# A nanobody against a molybdopterin synthase sulfur carrier subunit

The binder starts with CDR1 beside the target's Glu9 and Arg18, CDR2 against its strands, and CDR3 near its Pro10, Glu47 and Trp78. Framework residues help cradle the target's Ile80 loop.

Target, from Chloroflexota: MQITVRLAEPFWRSVGQRNLELELAEGARVADLLTVLHQRYPALVKEFTETPPHVFVGEREVTPETPLTDGGRVHLVWPIAGGSTQDD

Starting nanobody: EVQLVESGGGLVQTGDSLRLSCAASGSISSDSSMAWFRQAPGKQRELVARVFDGSLTSYADFAKVRFTISRDTAKQTVYLQMSSLRPEDTAVYYCAVSAGRRTYWGQGTQVTVSS

Backbone model:
């Protein structure tokens, strides 16, 4: 199963490229994709631990349990946190 | 260093439309995230909408129908089109951008909706 991954600013800087193509097992989910990314690009482990990305499949924000389909396009985007009067 | 300047706020009546603009000075990447938040008197600041790389968007529930976020990447500008405004939309609206793992905030623009 072929998946296209887009890494948005600043995540792509830890990898050196914005667009990645990955081969996953049939029936893979977003969580499996993230595991493969961490194995291929260890710098992303720290990045995603400190700042978990928002994940989109096509135009829909999804969760780690979401199944992927062949030819799917996944965006990993930097969240903007806020809207609280605490801590910030 | 990024500075944000909001504009387009003002006093309007219930049912009116209003478009807010926020221009970023300094260099930001075209795939940086930008957002609008708002804060009414005595309330916590809350998310209105975000725009991400690839023009992907995310909205707060109250905004999904009546508000539209968009961006002009060449101008480094984010917009909020607000329609069917209600008195409860009265707030200071803040623009935010994520750049270099930091969030930058504008000074805010006041929107006041009278009945």

Every structure and binding verdict here comes from computation, not experiment. Numbering is sequential along each chain, and all mutations are in the binder.

## CDR2 and the target's strands

Problem: Phe52 rests on target Phe56 and Val77, while Ala96 grazes Ile80. Should I worry that F52M+A96S might wreck binding?

Solution: Binding is indeed predicted to worsen, and no reliable pose emerges. Losing aromatic packing may contribute, though the two effects are inseparable. The starting design remains the running best.

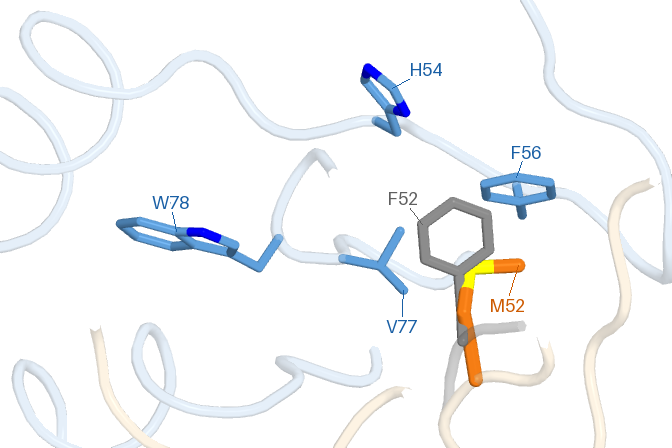
F52M near target Phe56 and Val77, with the old side chain gray, the new one orange and target residues blue. In every panel, a dashed line is a polar contact in that particular model; the discussion ignores those that don't recur across predictions.

Problem: Ser58 makes no lasting target contact. Does S58N at least match the running best?

Solution: Yes, it is predicted to surpass it, and is carried forward. Asn58 packs against target Phe56 and hydrogen-bonds to the backbone of Glu59. Its longer amide probably reaches partners that serine cannot.

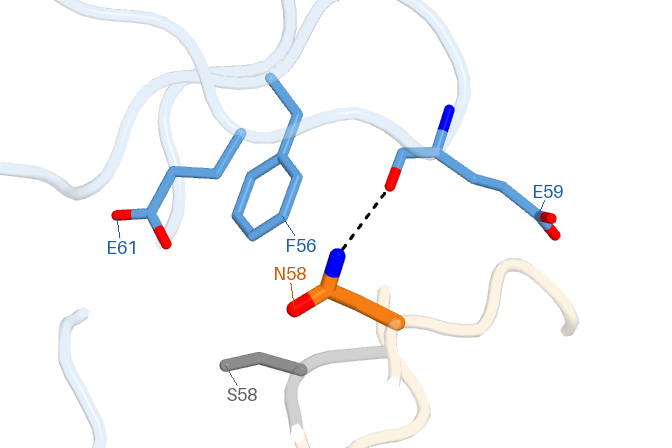
S58N near target Phe56, Glu59 and Glu61.

## Polar contacts around the rim

Problem: Asp31 forms a salt bridge with target Arg18, close to the like-charged Glu9. Arg101 lies on target Pro10 and Trp78 and pairs with Glu47. Judge D31E+R101N: does binding drop?

Solution: Yes, predicted binding drops steeply, leaving no trustworthy pose. Asparagine cannot replace the positive charge facing Glu47, though the longer Glu31 may also matter.

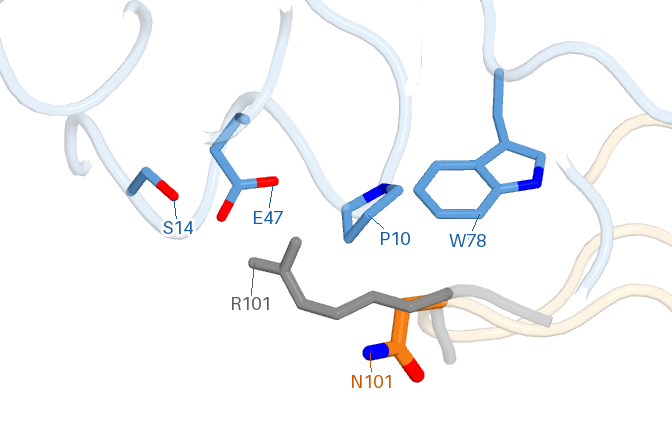
R101N near target Pro10, Glu47 and Trp78.

Problem: Asp53 forms a salt bridge with target Arg6 and a hydrogen bond with His75. Is D53W likely to be harmful?

Solution: Yes, it is predicted to be very harmful, and the binder cannot be placed with confidence. Tryptophan may be too bulky here.

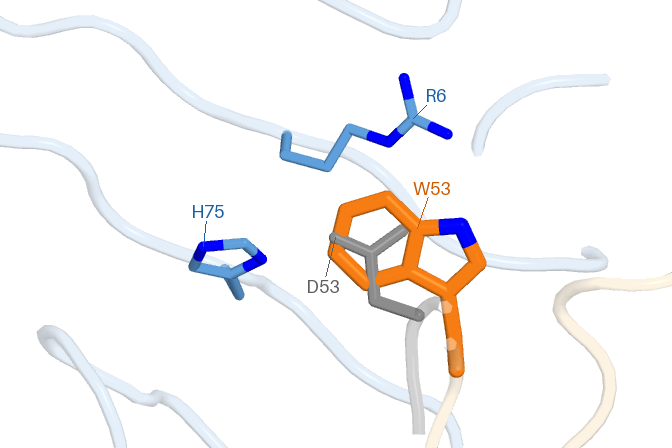
D53W near target Arg6 and His75.

Problem: Thr57 hydrogen-bonds to target Glu59, and Arg102 brushes Trp78. True or false: T57D+R102M and the running best bind about equally?

Solution: False; the variant is predicted to bind far worse, with an uncertain pose. Asp57 plausibly repels target Glu59, but is not tested alone.

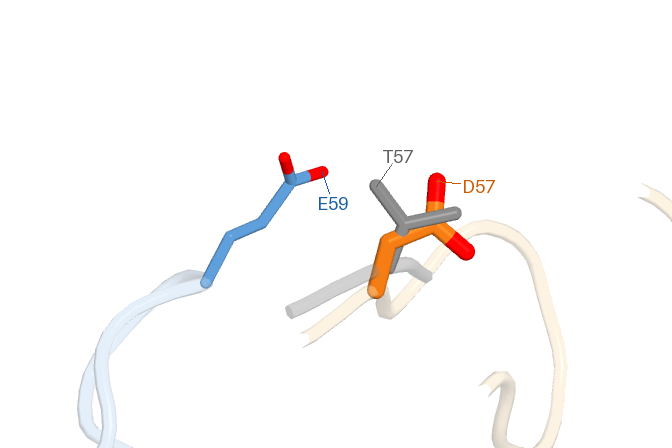
T57D near target Glu59.

## CDR3 and CDR1, from Ile80 to Glu9

Problem: Thr103 lightly touches target Pro79 and Ile80. In deciding what to keep, should we expect T103K to bind worse than the running best?

Solution: Yes, it is predicted to bind worse. Lys103 packs on target Trp78 and Ile80 and pairs with Asp87, while binder Ser98 loses Ile80. The contacts do not clearly explain this outcome, though a charge may suit this hydrophobic patch poorly.

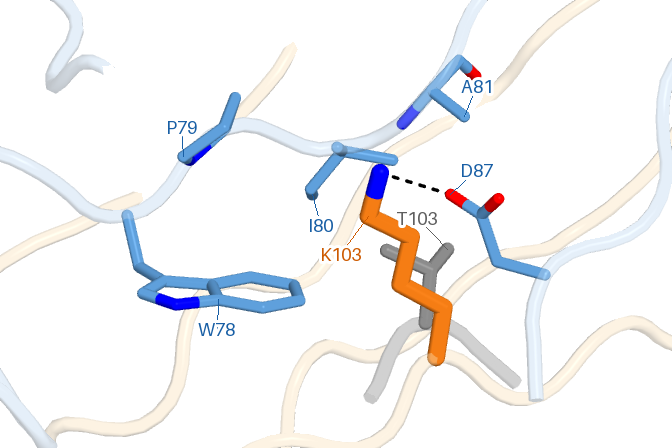
T103K near target Trp78, Ile80 and Asp87.

Problem: Asp31 pairs with target Arg18, while Asn58 contacts Phe56 and the Glu59 backbone. Should I fear for binding with D31A+N58Y?

Solution: Yes, binding is predicted to weaken. Ala31 touches target Arg18 and gains a backbone hydrogen bond with Glu9, while Tyr58 keeps only the Phe56 packing. The lost salt bridge or the lost Glu59 hydrogen bond could be responsible.

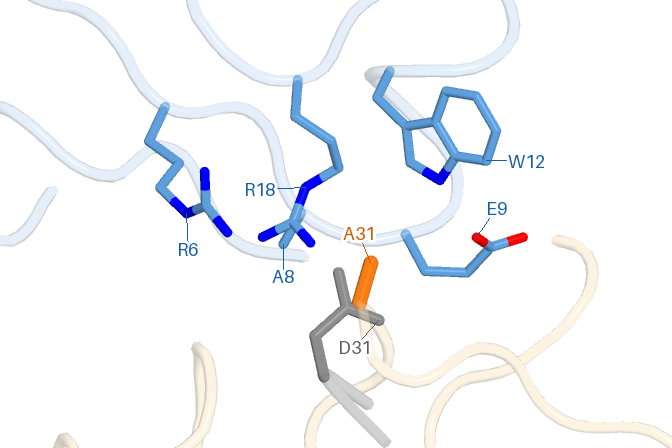
D31A near target Glu9 and Arg18.

Problem: Ser29 sits against target Glu9, and Ser33 against Ile80. I need something at least as good as the running best. Does S29R+S33K clear that bar?

Solution: No, it falls far short in prediction and yields no convincing pose. Long, charged side chains may crowd one or both sites.

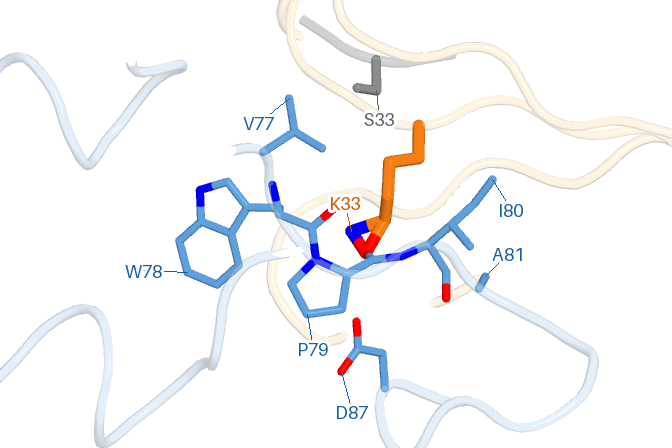
S33K near target Trp78, Pro79 and Ile80.

## The Phe56 and His75 face

Problem: Leu56 packs against target Glu59 and His75, and Arg101 contacts Pro10, Trp78 and Glu47. Judge L56F+R101G: does binding fall?

Solution: Yes, predicted binding falls. The new ring adds contacts with target Phe56 and Gly58, but Gly101 only skims Pro10. Losing the Glu47 salt bridge may outweigh the extra packing.

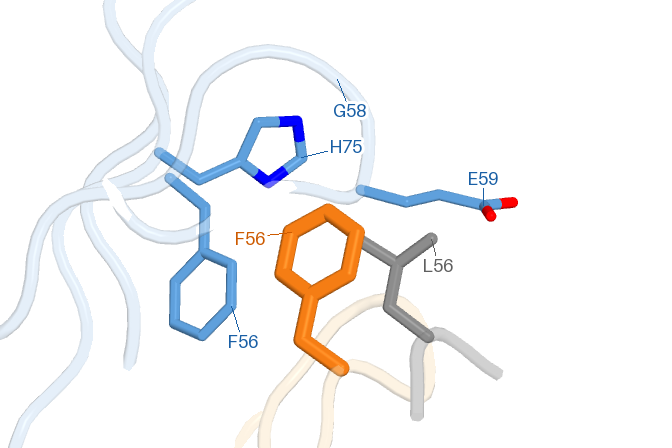
L56F near target Phe56, Gly58, Glu59 and His75.

Problem: Phe52 covers target Phe56 and Val77. Is F52A likely to hurt binding?

Solution: Yes, it is predicted to do harm. Ala52 hardly reaches target Val77, and binder Thr57 loses its hydrogen bonds to Glu59. The ring probably both fills this hydrophobic patch and positions CDR2.

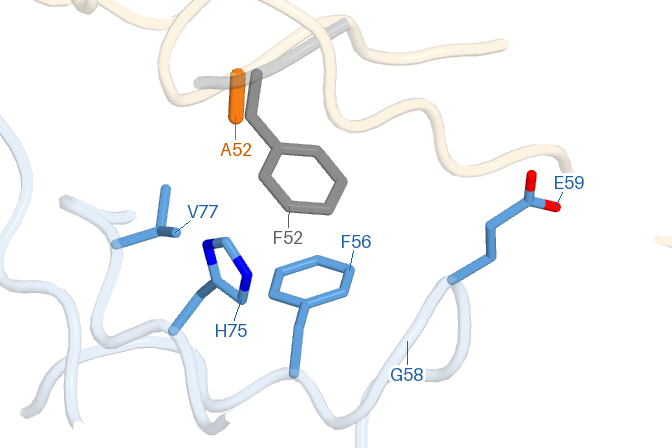
F52A near target Phe56 and Val77.

Problem: Asp53 engages target Arg6 and His75, and Asn58 engages Phe56 and Glu59. True or false: D53E+N58V binds about as well as the running best?

Solution: False; predicted binding is much worse, with no dependable pose. Valine lacks the hydrogen-bonding amide and glutamate may be too long, so either could be at fault.

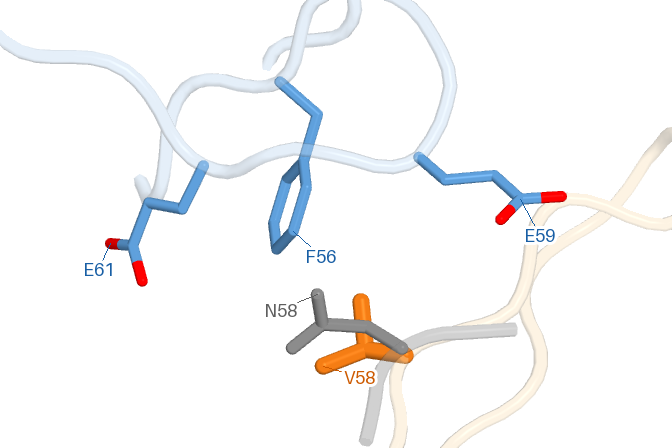
N58V near target Phe56, Glu59 and Glu61.

Problem: Leu56 lies against target Glu59 and His75, and Ser98 against Trp78 and Ile80. Should we expect L56I+S98A to bind worse than the running best?

Solution: No, it is predicted to bind about the same, and is not carried forward. Both new residues keep the same partners, suggesting that similarly sized side chains suffice.

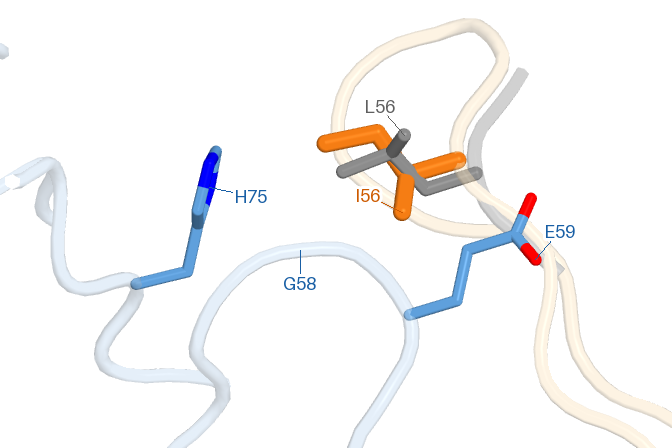
L56I near target Glu59 and His75.

## The charged flanks and the Ile80 cradle

Problem: Asp31 pairs with target Arg18, and Ala35 touches Ile80. I'm worried about D31I+A35I. Should I be?

Solution: Yes, binding is predicted to worsen, and the pose is uncertain. Ile31 cannot form the salt bridge, and Ile35 may crowd target Ile80.

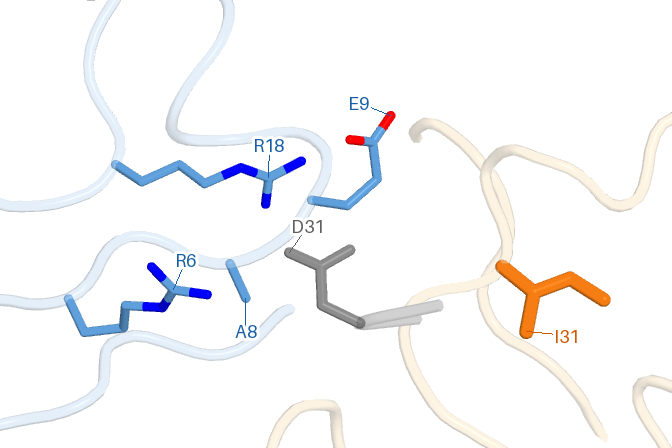
D31I, laid onto the earlier design's pose, near target Glu9 and Arg18.

Problem: Asp53 bonds with target Arg6 and His75, while Val97 grazes Ile80. Does D53I+V97A hold its own against the running best?

Solution: Yes, it is predicted to surpass it and becomes the running best. Ile53 lightly touches target Arg6, Ala8, His75 and Val77, and Ala97 still grazes Ile80. Binder Asp31 takes over the Arg6 salt bridge, and Ser33 gains a hydrogen bond to the target's Trp78 backbone. This rearrangement may explain the gain, which cannot be assigned to either mutation.

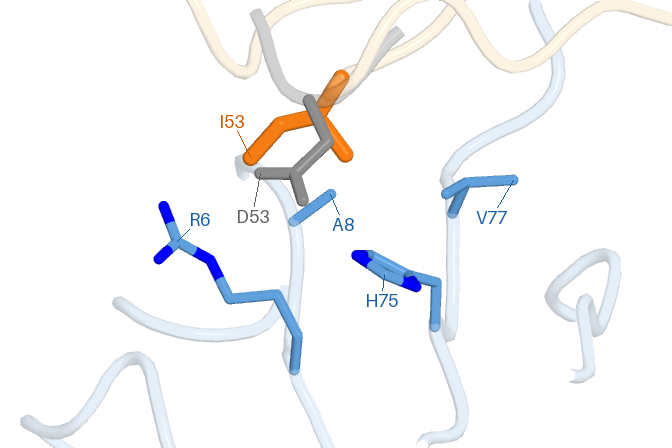
D53I near target Arg6, Ala8, His75 and Val77.

Problem: Arg101 contacts target Pro10, Ser14 and Glu47, while Thr103 brushes Trp78 and Ile80. Judge R101K+T103V: does binding drop?

Solution: No, predicted binding climbs, and both mutations are kept. Lys101 gives up target Ser14 but pairs with both Glu47 and Glu50, and Val103 packs on Trp78 and Ile80. Better charge pairing, a more hydrophobic contact or both could account for it.

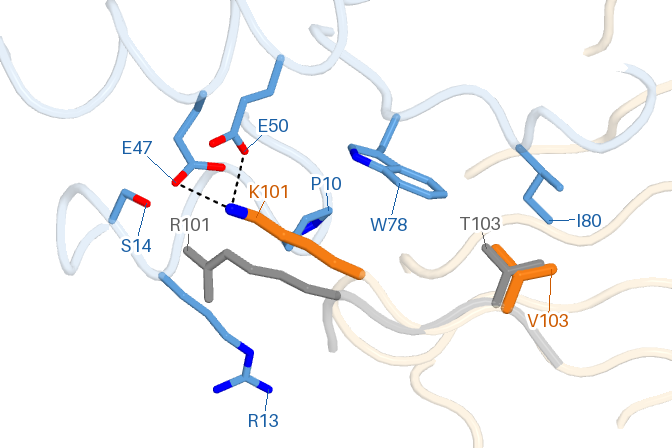
R101K+T103V near target Pro10, Glu47, Glu50, Trp78 and Ile80.

Problem: Asn58 now hydrogen-bonds to target His54 and Glu61. Is N58K likely to be harmful?

Solution: Yes, the predicted loss is large, so Asn58 stays. Lys58 touches both target residues and forms a salt bridge with Glu61. Losing the amide's hydrogen bonds may matter, but the contacts do not explain so large a drop.

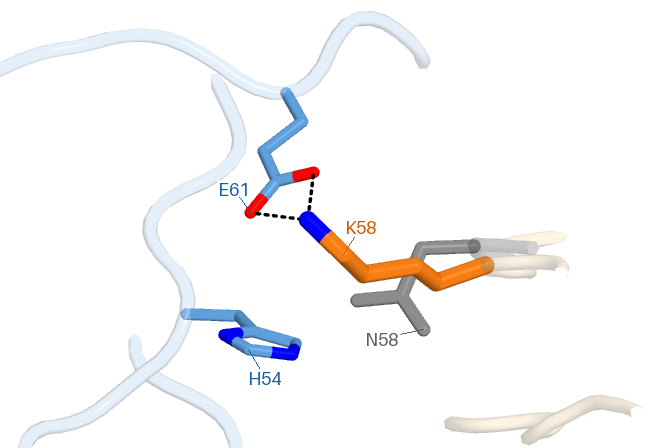
N58K near target His54 and Glu61.

## What the target wants

The overall best design carries D53I+S58N+V97A+R101K+T103V. It is predicted to bind far better than the start, with moderate confidence in its interface.

Final nanobody: EVQLVESGGGLVQTGDSLRLSCAASGSISSDSSMAWFRQAPGKQRELVARVFIGSLTNYADFAKVRFTISRDTAKQTVYLQMSSLRPEDTAVYYCAASAGKRVYWGQGTQVTVSS

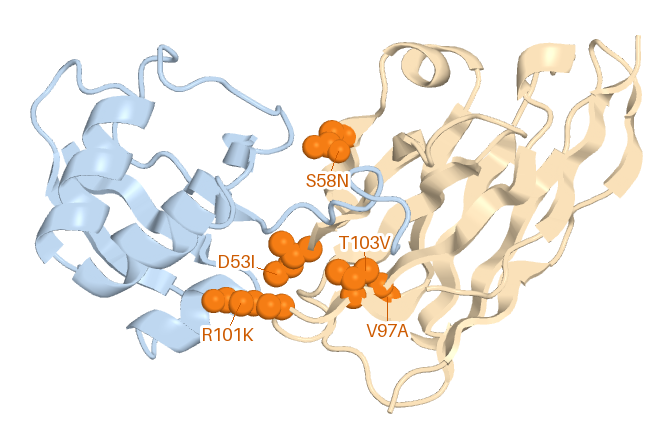
The final complex, with the target pale blue, the binder pale orange and side chains that differ from the start as orange spheres.

The predictions favor a hydrophobic center: binder Phe52 over target Phe56 and Val77, leucine or isoleucine at binder position 56, and Phe37, a small residue at 98 and Val103 around target Ile80. Binder Ser33 and Arg50 hydrogen-bond to that loop's backbone.

At the rim, they favor binder Asp31 facing target Arg18, Asn58 facing His54 and Glu61, and a positive residue at binder position 101 facing Glu47, with lysine also reaching Glu50. Binder position 53 accepts isoleucine, at least alongside Ala97.

They disfavor losing the ring at binder position 52, tryptophan at 53, and lysine at 58 or 103, even though both lysines make salt bridges. Paired mutations also caution, less conclusively, against an acid at 57 and large side chains at 29, 33 or 35.